# A nanobody against a DUF2325 domain

The target is a DUF2325 domain-containing protein from Sandaracinus amylolyticus.

Target sequence: MRLALIGGISRSADTYRKLAGDMGHALEVHDGEVGGRGSVGLRSVIARADVVLVLTDVNSHGAVGIARREAREAGKPAVLLRRCGLARLRALLETL

Starting nanobody: EVQLVESGGGLVQAGGSLRLSCVASGISISDNHMAWYRQPPGNERDWVATIFPEHSIYADSVKGRFTVSRDNAKNTLYLQMNSLEPEDTATYYCWDQDNGIWGQGTLVTVSS

The predicted pose of the binder on its target:
């Protein structure tokens, strides 16, 4: 299935994408920026996803709120996560 | 015509249990991403649980208390709700994520 990771850092993104791909999923990473064209990109990423993962420790409260609202409006589950490293991402993907 | 019809709501005491049903007609739900949402009085609609063909995921507020399931022979989605709390009071909606179809909702009221 397709997942959106909101608030992921770019230097780890390829590693996270590879882990998801090895488990039969597709992961799209968005940095959580919502100003200007960022909100258009966020909405598009959420629209493509089956599940939205929102990192609460790296996004502002406003950015978390916007991501949750966009997921709700698109009818997509939004899972809030704190500190999501590779081990935690693997554990989550095993439950999907 | 395609419809999702929820039932099983009602008044229950805190600590109690209810099972909600969502019967689909005009479509098969067996391979669909199906979900439950709830709207507390005066608040926005919140995600509760989603069932995929092989797996289910839950909002943190309901993990361990609620279970989503389906019966493909009856084309019916279920939500088993245990250890109910007053904060679970809401109208519960069935959602077909693949077809973009909502049910009409069923009211659950949890009294202390």
């Amino acid at each position: 299935m397709r997942l959106a990771l909101i608030g992921g850092i770019s230097r780890s993104a390829d590693t996270y994408r590879k882990l998801a791909g090895d488990m039969g999923h597709a992961l799209e990473v968005h940095d959580g920026e919502v100003g200007g064209r960022g909100s258009v990109g966020l909405r598009s990423v959420i629209a493509r996803a089956d599940v939205v993962l929102v990192l609460t420790d790296v996004n502002s409260h406003g950015a978390v709120g916007i991501a949750r609202r966009e997921a709700r409006e698109a009818g997509k589950p939004a899972v809030l996560l704190r500190r999501c490293g590779l081990a935690r991402l693997r554990a989550l993907l095993e439950t999907l | 015509e395609v419809q999702l019809v929820e039932s099983g709501g009602g008044l229950v005491q805190a600590g109690g249990s209810l099972r909600l049903s969502c019967v689909a007609s005009g479509i098969s739900i067996s391979d669909n991403h199906m979900a439950w949402y709830r709207q507390p009085p005066g608040n926005e609609r919140d995600w509760v649980a989603t069932i995929f063909p092989e797996h289910s995921i839950y909002a943190d507020s309901v993990k361990g208390r609620f279970t989503v399931s389906r019966d493909n022979a009856k084309n019916t989605l279920y939500l088993q709700m245990n250890s109910l709390e007053p904060e679970d009071t809401a109208t519960y909606y069935c959602w077909d994520q693949d077809n973009g179809i909502w049910g009409q909702g069923t009211l659950v009221t949890v009294s202390s």

All structures and binding effects here are computed, not measured. Numbering runs sequentially along each chain.

The nanobody's CDR2 rests on the target's two chain ends and a nearby strand: Phe52 touches target Met1 and Val51, His55 target Thr95 and Leu96, and Ile57 target Val51 and Pro77. Binder Tyr37 and Trp95 hydrogen-bond to the backbone of target Gly75, and Gln97 to that of target Asp50, which binder His33 also touches. In the framework, Trp47 lies against target Pro77 and Ala78, and Glu44 forms a salt bridge with target Arg72.

Each nanobody mutant is built on the baseline, the best design so far, and compared with it.

## CDR2 and its neighbours

Is lysine in place of Glu54 favourable or unfavourable for binding?

Result: Favourable, by prediction, and this becomes the baseline. The mutation reverses a CDR2 charge, but neither side chain touches the target steadily, so contacts do not explain the gain.

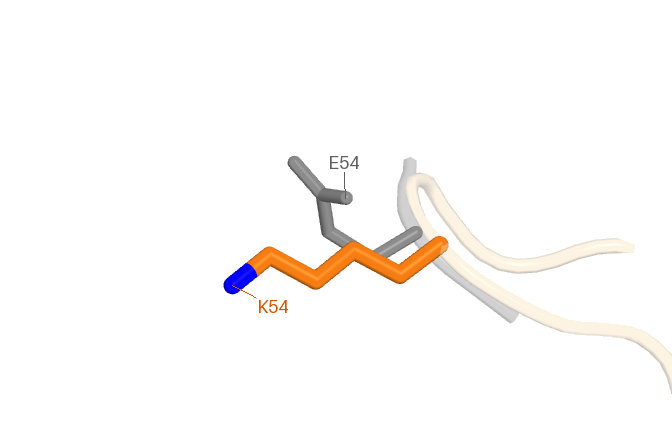
Lysine in place of Glu54, with no target residue near enough to draw; close-ups show old side chains gray, new ones orange and target residues blue. The close-ups each come from a single predicted structure, whose polar contacts are dashed; the discussion ignores those that don't recur across predictions.

What affinity change is expected from leucine in place of Thr50, tyrosine in place of His55, leucine in place of Ile57 and arginine in place of Gln97?

Result: A large predicted decrease, with no reliable pose. Three of the replaced residues held the target, including Gln97, which hydrogen-bonds to target Asp50 and lies against Lys76. No single mutation can be blamed.

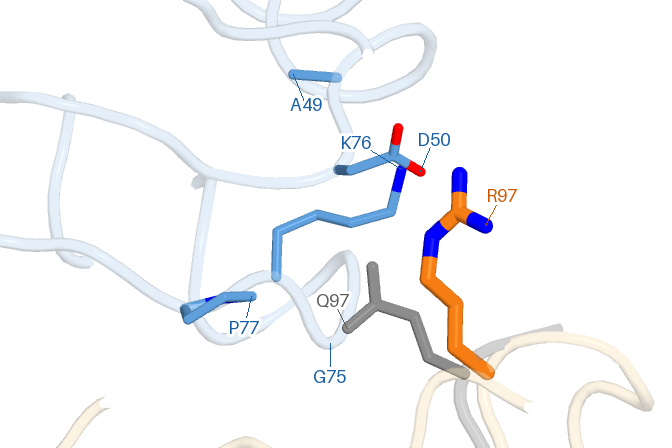
Arginine in place of Gln97, overlaid on the baseline pose by target Asp50 and Lys76.

Does the nanobody bind better with aspartates in place of Thr50 and Phe52 and histidine in place of Gln97?

Result: No, predicted binding is far worse, and the pose changes. Both aspartates pair with target Arg68, one also with Arg72, while His97 moves to target Ala78 and Leu80. These salt bridges apparently cannot replace the original fit, including Phe52's nonpolar contact with target Met1, Val51 and Leu96.

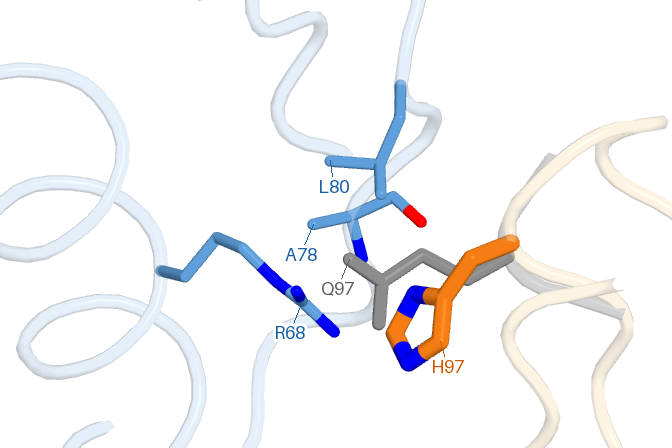
Histidine in place of Gln97 by target Ala78 and Leu80, with the old binder overlaid on the mutant's pose.

Would threonine in place of Ser28, proline in place of His33 and glycine in place of His55 bind better or worse?

Result: Far better in the model, giving a new baseline. Pro33 touches target Met1, whereas His33 touched Asp50. Gly55 gives up histidine's packing but bonds backbone to backbone with target Thr95. Binder Pro53 and Lys54 now reach target Met1 and Leu96 respectively, although Asp98 ends up near the like-charged target Asp50. Position 28 makes no steady contact. Glycine may let CDR2 settle closer, but the mutations share the credit.

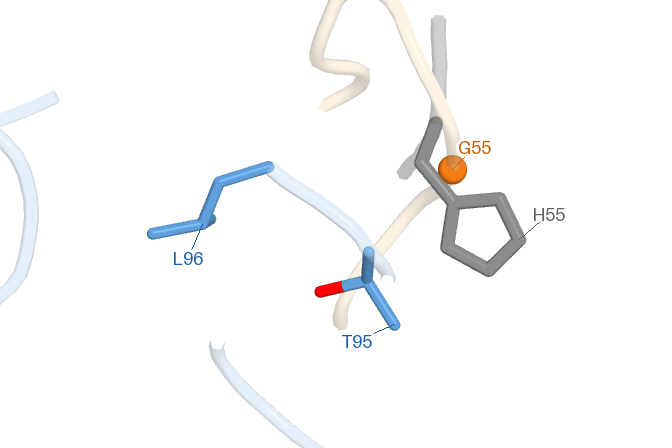
Glycine in place of His55, by target Thr95 and Leu96.

Is binding preserved, improved or reduced with valine in place of Pro53, tyrosine in place of Gly55 and arginine in place of Gln97?

Result: Sharply reduced in the prediction, with no convincing pose. Pro53 touched target Met1, Gly55 bonded to target Thr95, and Gln97 to target Asp50. Altered loop shape or added bulk could be responsible.

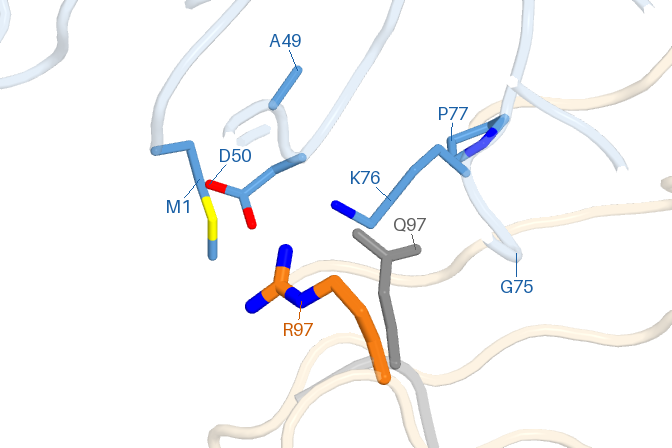
Arginine in place of Gln97, overlaid on the baseline pose near target Asp50 and Lys76.

What is the likely effect of asparagine in place of Asp31, valine in place of Ile57 and arginine in place of Gly100?

Result: No real predicted change, so the baseline stays. Val57 keeps target Pro77 and trades Val51 for Val79, Arg100 hydrogen-bonds to the backbone of target Ala74, and binder Thr50 settles onto Pro77. Both binder prolines, 33 and 53, lose target Met1, perhaps cancelling the gains. Position 31 stays clear of the target.

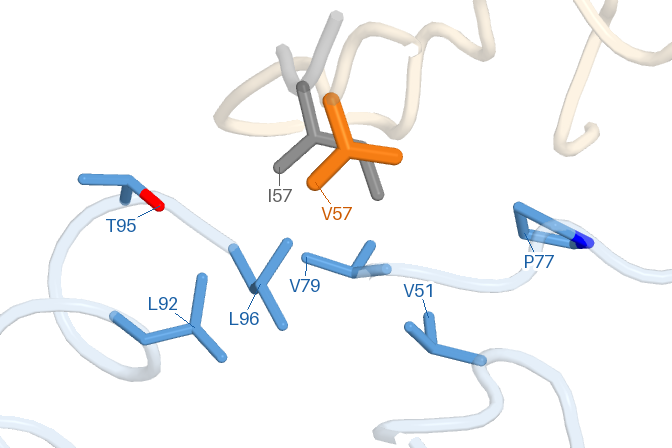
Valine in place of Ile57, by target Val51, Pro77 and Val79.

## Around target Met1 and Asp50

Are serine in place of Phe52, phenylalanine in place of Pro53 and tyrosine in place of Trp95 favourable together?

Result: Strongly unfavourable by prediction, with no dependable pose. The mutant removes the ring covering target Met1, Val51 and Leu96, replaces the proline beside it, and shrinks the residue bonded to target Gly75. Any of these could matter.

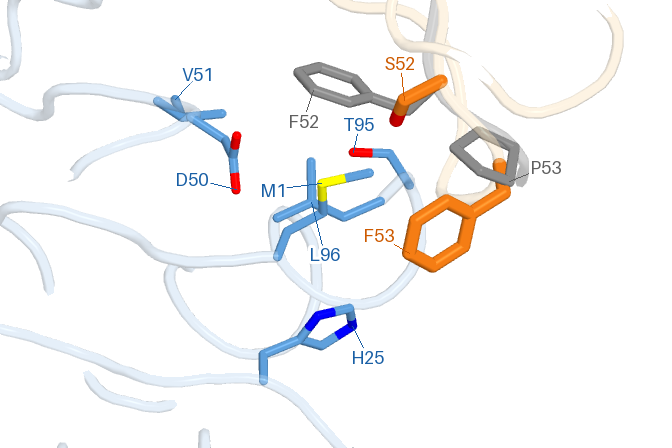
Serine in place of Phe52 and phenylalanine in place of Pro53, overlaid on the baseline pose near target Met1, Val51 and Leu96.

How should affinity change with arginine in place of Pro33, tyrosine in place of Phe52 and glycine in place of Gln97?

Result: A large decrease is expected. Arg33 gains a salt bridge to target Asp50, but Tyr52 misses target Val51 and Gly97 holds nothing steadily. Binder Tyr37 loses its bond to target Lys76, Pro53 leaves target Met1, and Glu44 nears the like-charged target Glu73. The new charge pair seems poor compensation.

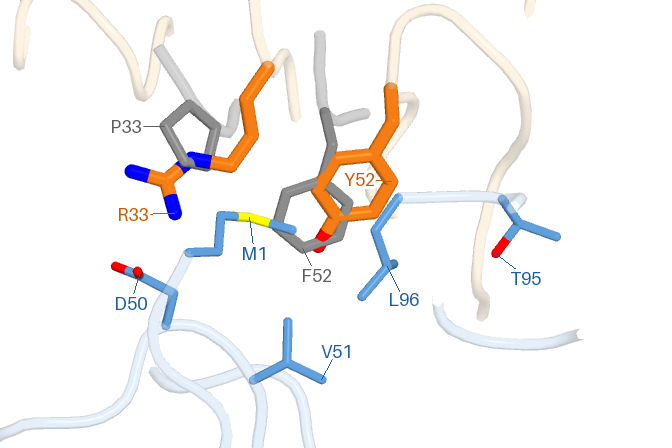
Tyrosine in place of Phe52 and arginine in place of Pro33, by target Met1, Asp50 and Val51.

Do valine in place of Thr50, threonine in place of Ser56 and valine in place of Gln97 help?

Result: No, computed binding is far worse and the pose is uncertain. Thr50 and Ser56 only grazed target Pro77 and Thr95 respectively. Valine lacks glutamine's reach and hydrogen-bonding amide, a plausible but unisolated cause.

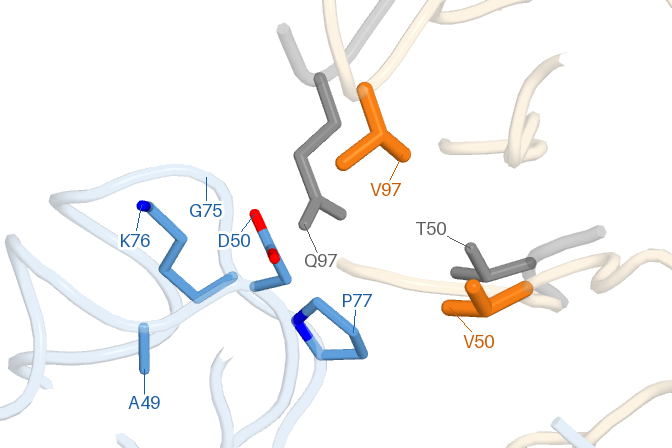
Valines in place of Gln97 and Thr50, by target Asp50, Lys76 and Pro77.

Is the mutant with asparagine in place of Pro33, arginine in place of Lys54 and leucine in place of Gln97 better or worse?

Result: Far worse in the model, which finds no reliable pose. Pro33 and Lys54 touched target Met1 and Leu96 respectively. Leucine approaches glutamine's size, but its side chain cannot bond to target Asp50, which may contribute.

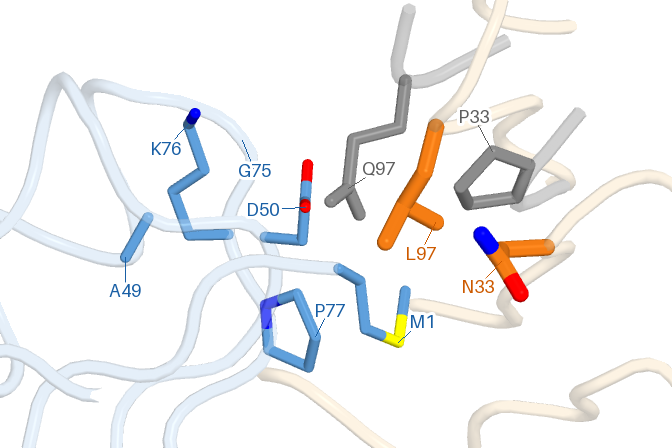
Leucine in place of Gln97 and asparagine in place of Pro33, by target Met1, Asp50 and Lys76.

How does binding fare with isoleucine in place of Thr50, tyrosine in place of Phe52, arginine in place of Lys54 and tyrosine in place of Asp98?

Result: It is greatly reduced in the prediction. Ile50 presses on target Pro77, Arg54 bonds to the backbone of target Leu96, and Tyr98 removes a like-charge pairing. Yet Tyr52 again misses target Val51, Pro33 leaves target Met1, and Tyr37 loses its packing on target Gly75 and its bond to Lys76. Local gains apparently come at the expense of the wider fit.

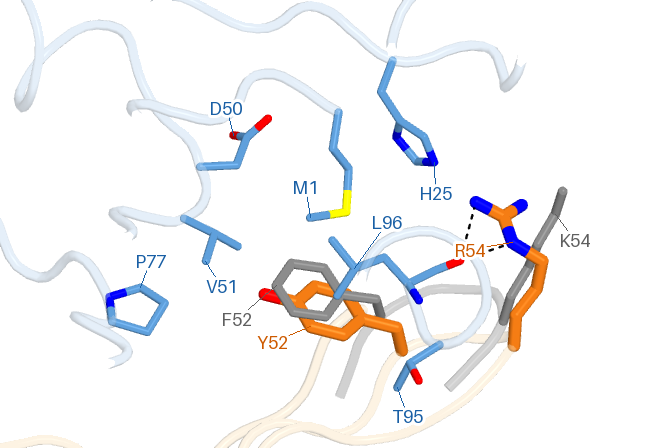
Tyrosine in place of Phe52 and arginine in place of Lys54, by target Met1, Val51 and Leu96.

## The loops facing the target's C-terminus and Pro77

What is likely with asparagine in place of Asp31, aspartate in place of Asn32, alanine in place of Ser56 and valine in place of Ile57?

Result: A predicted gain, and this becomes the baseline. Positions 31 and 32 make no steady contact, and position 56 still only brushes target Thr95. Val57 leaves target Val51 and Pro77 for Val79. Binder Thr50 settles on target Pro77, Trp47 touches target Ala78, and Lys54 adds a backbone bond to target Thr95. Asn31 and Val57 appeared earlier in a neutral mutant, so the combination seems to matter.

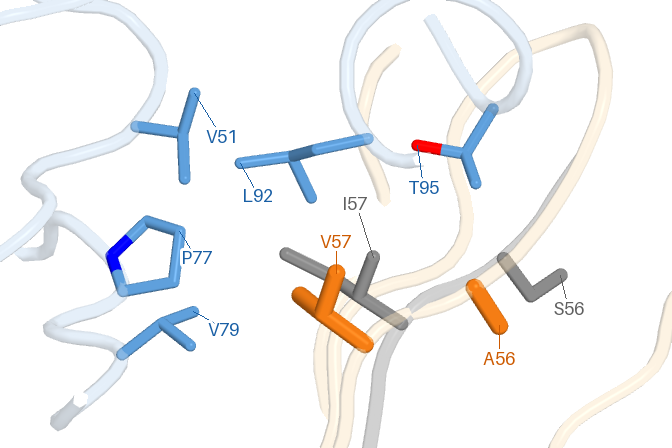
Valine in place of Ile57 and alanine in place of Ser56, by target Pro77, Val79 and Thr95.

Is it favourable to have phenylalanine in place of Pro33, tryptophan in place of Phe52, glutamine in place of Pro53 and arginine in place of Lys54?

Result: Strongly unfavourable by prediction, with no trustworthy pose. All three residues touching target Met1 grow, as does the one against target Thr95 and Leu96. Crowding is plausible, as is losing the prolines' rigidity.

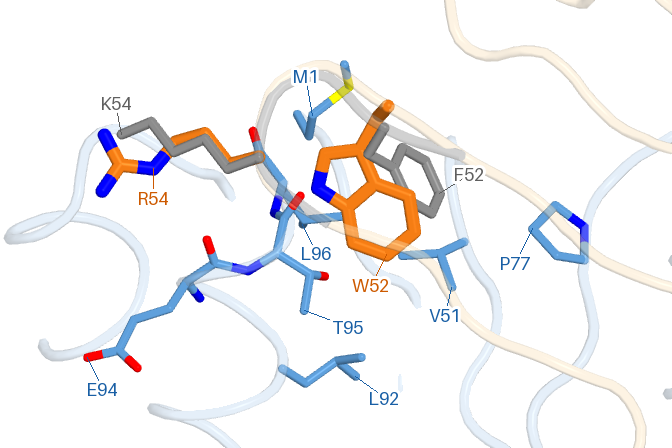
Tryptophan in place of Phe52 and arginine in place of Lys54, overlaid on the baseline pose near target Met1, Thr95 and Leu96.

What affinity change is expected from tyrosine in place of Asp98?

Result: None to speak of in the model, so the baseline stands. Tyrosine removes the negative charge near target Asp50 but only skims it and Met1. Meanwhile Phe52 loses target Val51, and binder Lys63 nears the like-charged target Arg88. Either the original repulsion is mild or these changes offset its relief.

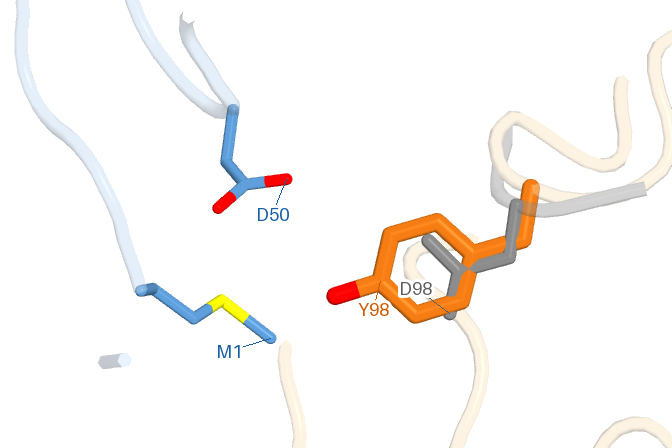
Tyrosine in place of Asp98, by target Met1 and Asp50.

Do leucine in place of Asp32, asparagine in place of Pro33 and arginine in place of Gly100 strengthen binding?

Result: No, predicted binding stays about the same, and the baseline is kept. Arg100 again bonds to target Ala74, while position 32 remains out of contact. Asn33 merely grazes target Asp50, both it and Pro53 miss target Met1, and Lys54 lets go of target Thr95. Gains and losses may balance.

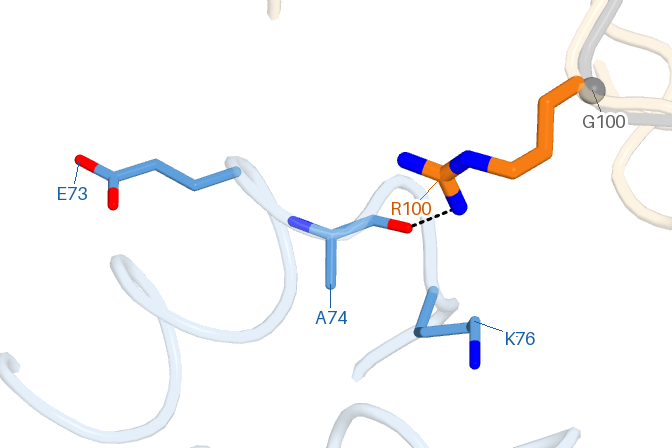
Arginine in place of Gly100, by target Glu73, Ala74 and Lys76.

Would tyrosine in place of Thr50 bind better or worse?

Result: Far worse in the model, with no settled pose. Threonine sits against target Pro77, and this lone mutation suggests there is little room for a large ring.

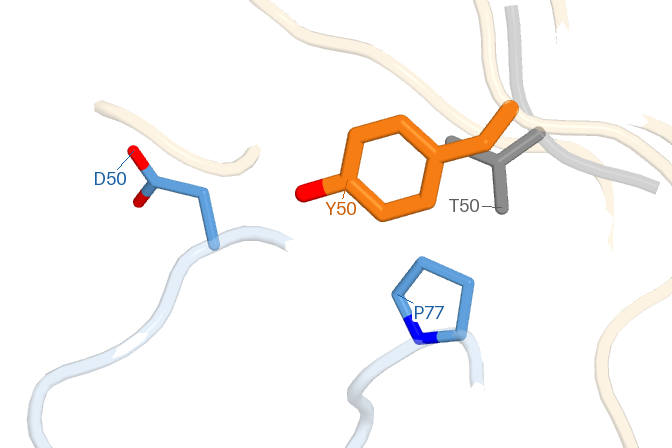
Tyrosine in place of Thr50, by target Asp50 and Pro77.

Is binding preserved, improved or reduced with tyrosine in place of Lys54?

Result: Greatly reduced by prediction, and the pose shifts. Tyrosine only brushes target Thr95 and Leu96, where lysine packed. Positions 54 and 55 lose their backbone bonds to Thr95, and both prolines leave target Met1. The rigid ring probably unseats the loop.

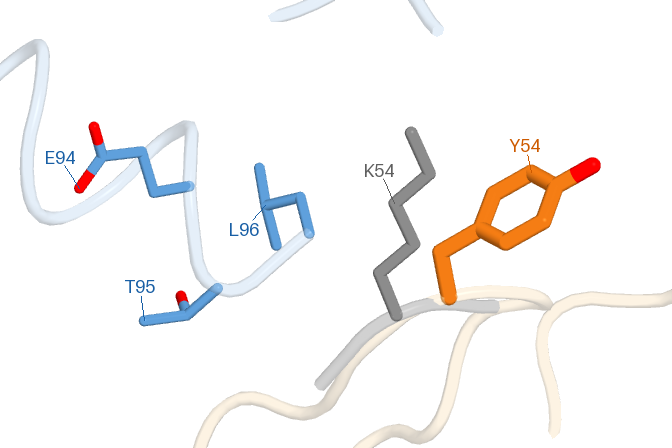
Tyrosine in place of Lys54, by target Thr95 and Leu96.

What is the likely effect of serine in place of Phe52?

Result: A large predicted loss, with no reliable pose. Small, polar serine cannot cover target Met1, Val51 and Leu96, which suggests that phenylalanine is a hydrophobic anchor.

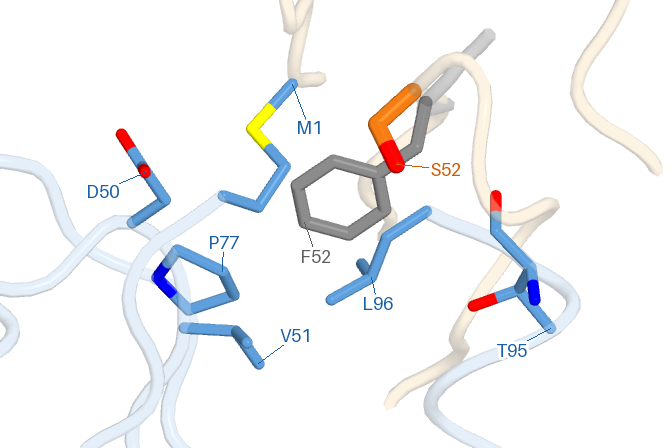
Serine in place of Phe52, overlaid on the baseline pose near target Met1, Val51 and Leu96.

## What the target wants

The best design carries Thr28, Asn31, Asp32, Pro33, Lys54, Gly55, Ala56 and Val57. It has a confidently modelled interface and is predicted to bind far better than the start.

Final nanobody: EVQLVESGGGLVQAGGSLRLSCVASGITISNDPMAWYRQPPGNERDWVATIFPKGAVYADSVKGRFTVSRDNAKNTLYLQMNSLEPEDTATYYCWDQDNGIWGQGTLVTVSS

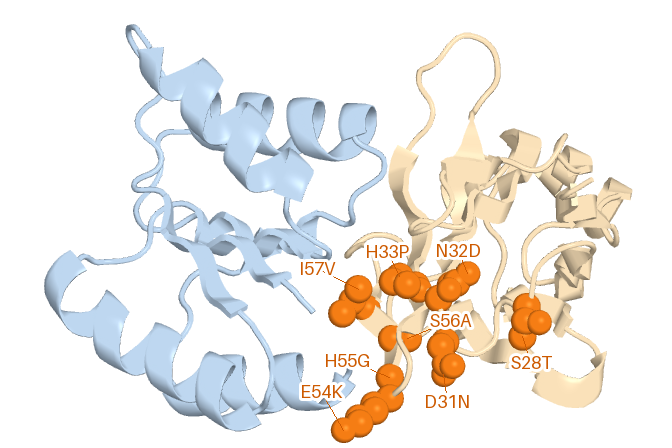
The final complex, with the target pale blue, the binder pale orange and side chains that differ from the start as orange spheres.

The predictions favour a compact CDR2: phenylalanine at 52 covering target Met1, Val51 and Leu96, threonine at 50 against target Pro77, and flexible lysine at 54 with glycine at 55 bonding through their backbones to target Thr95. Prolines at 33 and 53 add contact with target Met1, and valine at 57 meets target Val79, though none is tested alone.

They also favour keeping the hydrogen bonds from binder Tyr37, Trp95 and Gln97 to the target's backbone, along with Trp47's packing and Glu44's salt bridge. Every mutant replacing Gln97 fares far worse, though always with other mutations present.

The clearest things to avoid are tyrosine at 50 or 54 and serine at 52. New salt bridges bring no predicted benefit in the mutants that form them at the cost of the existing fit.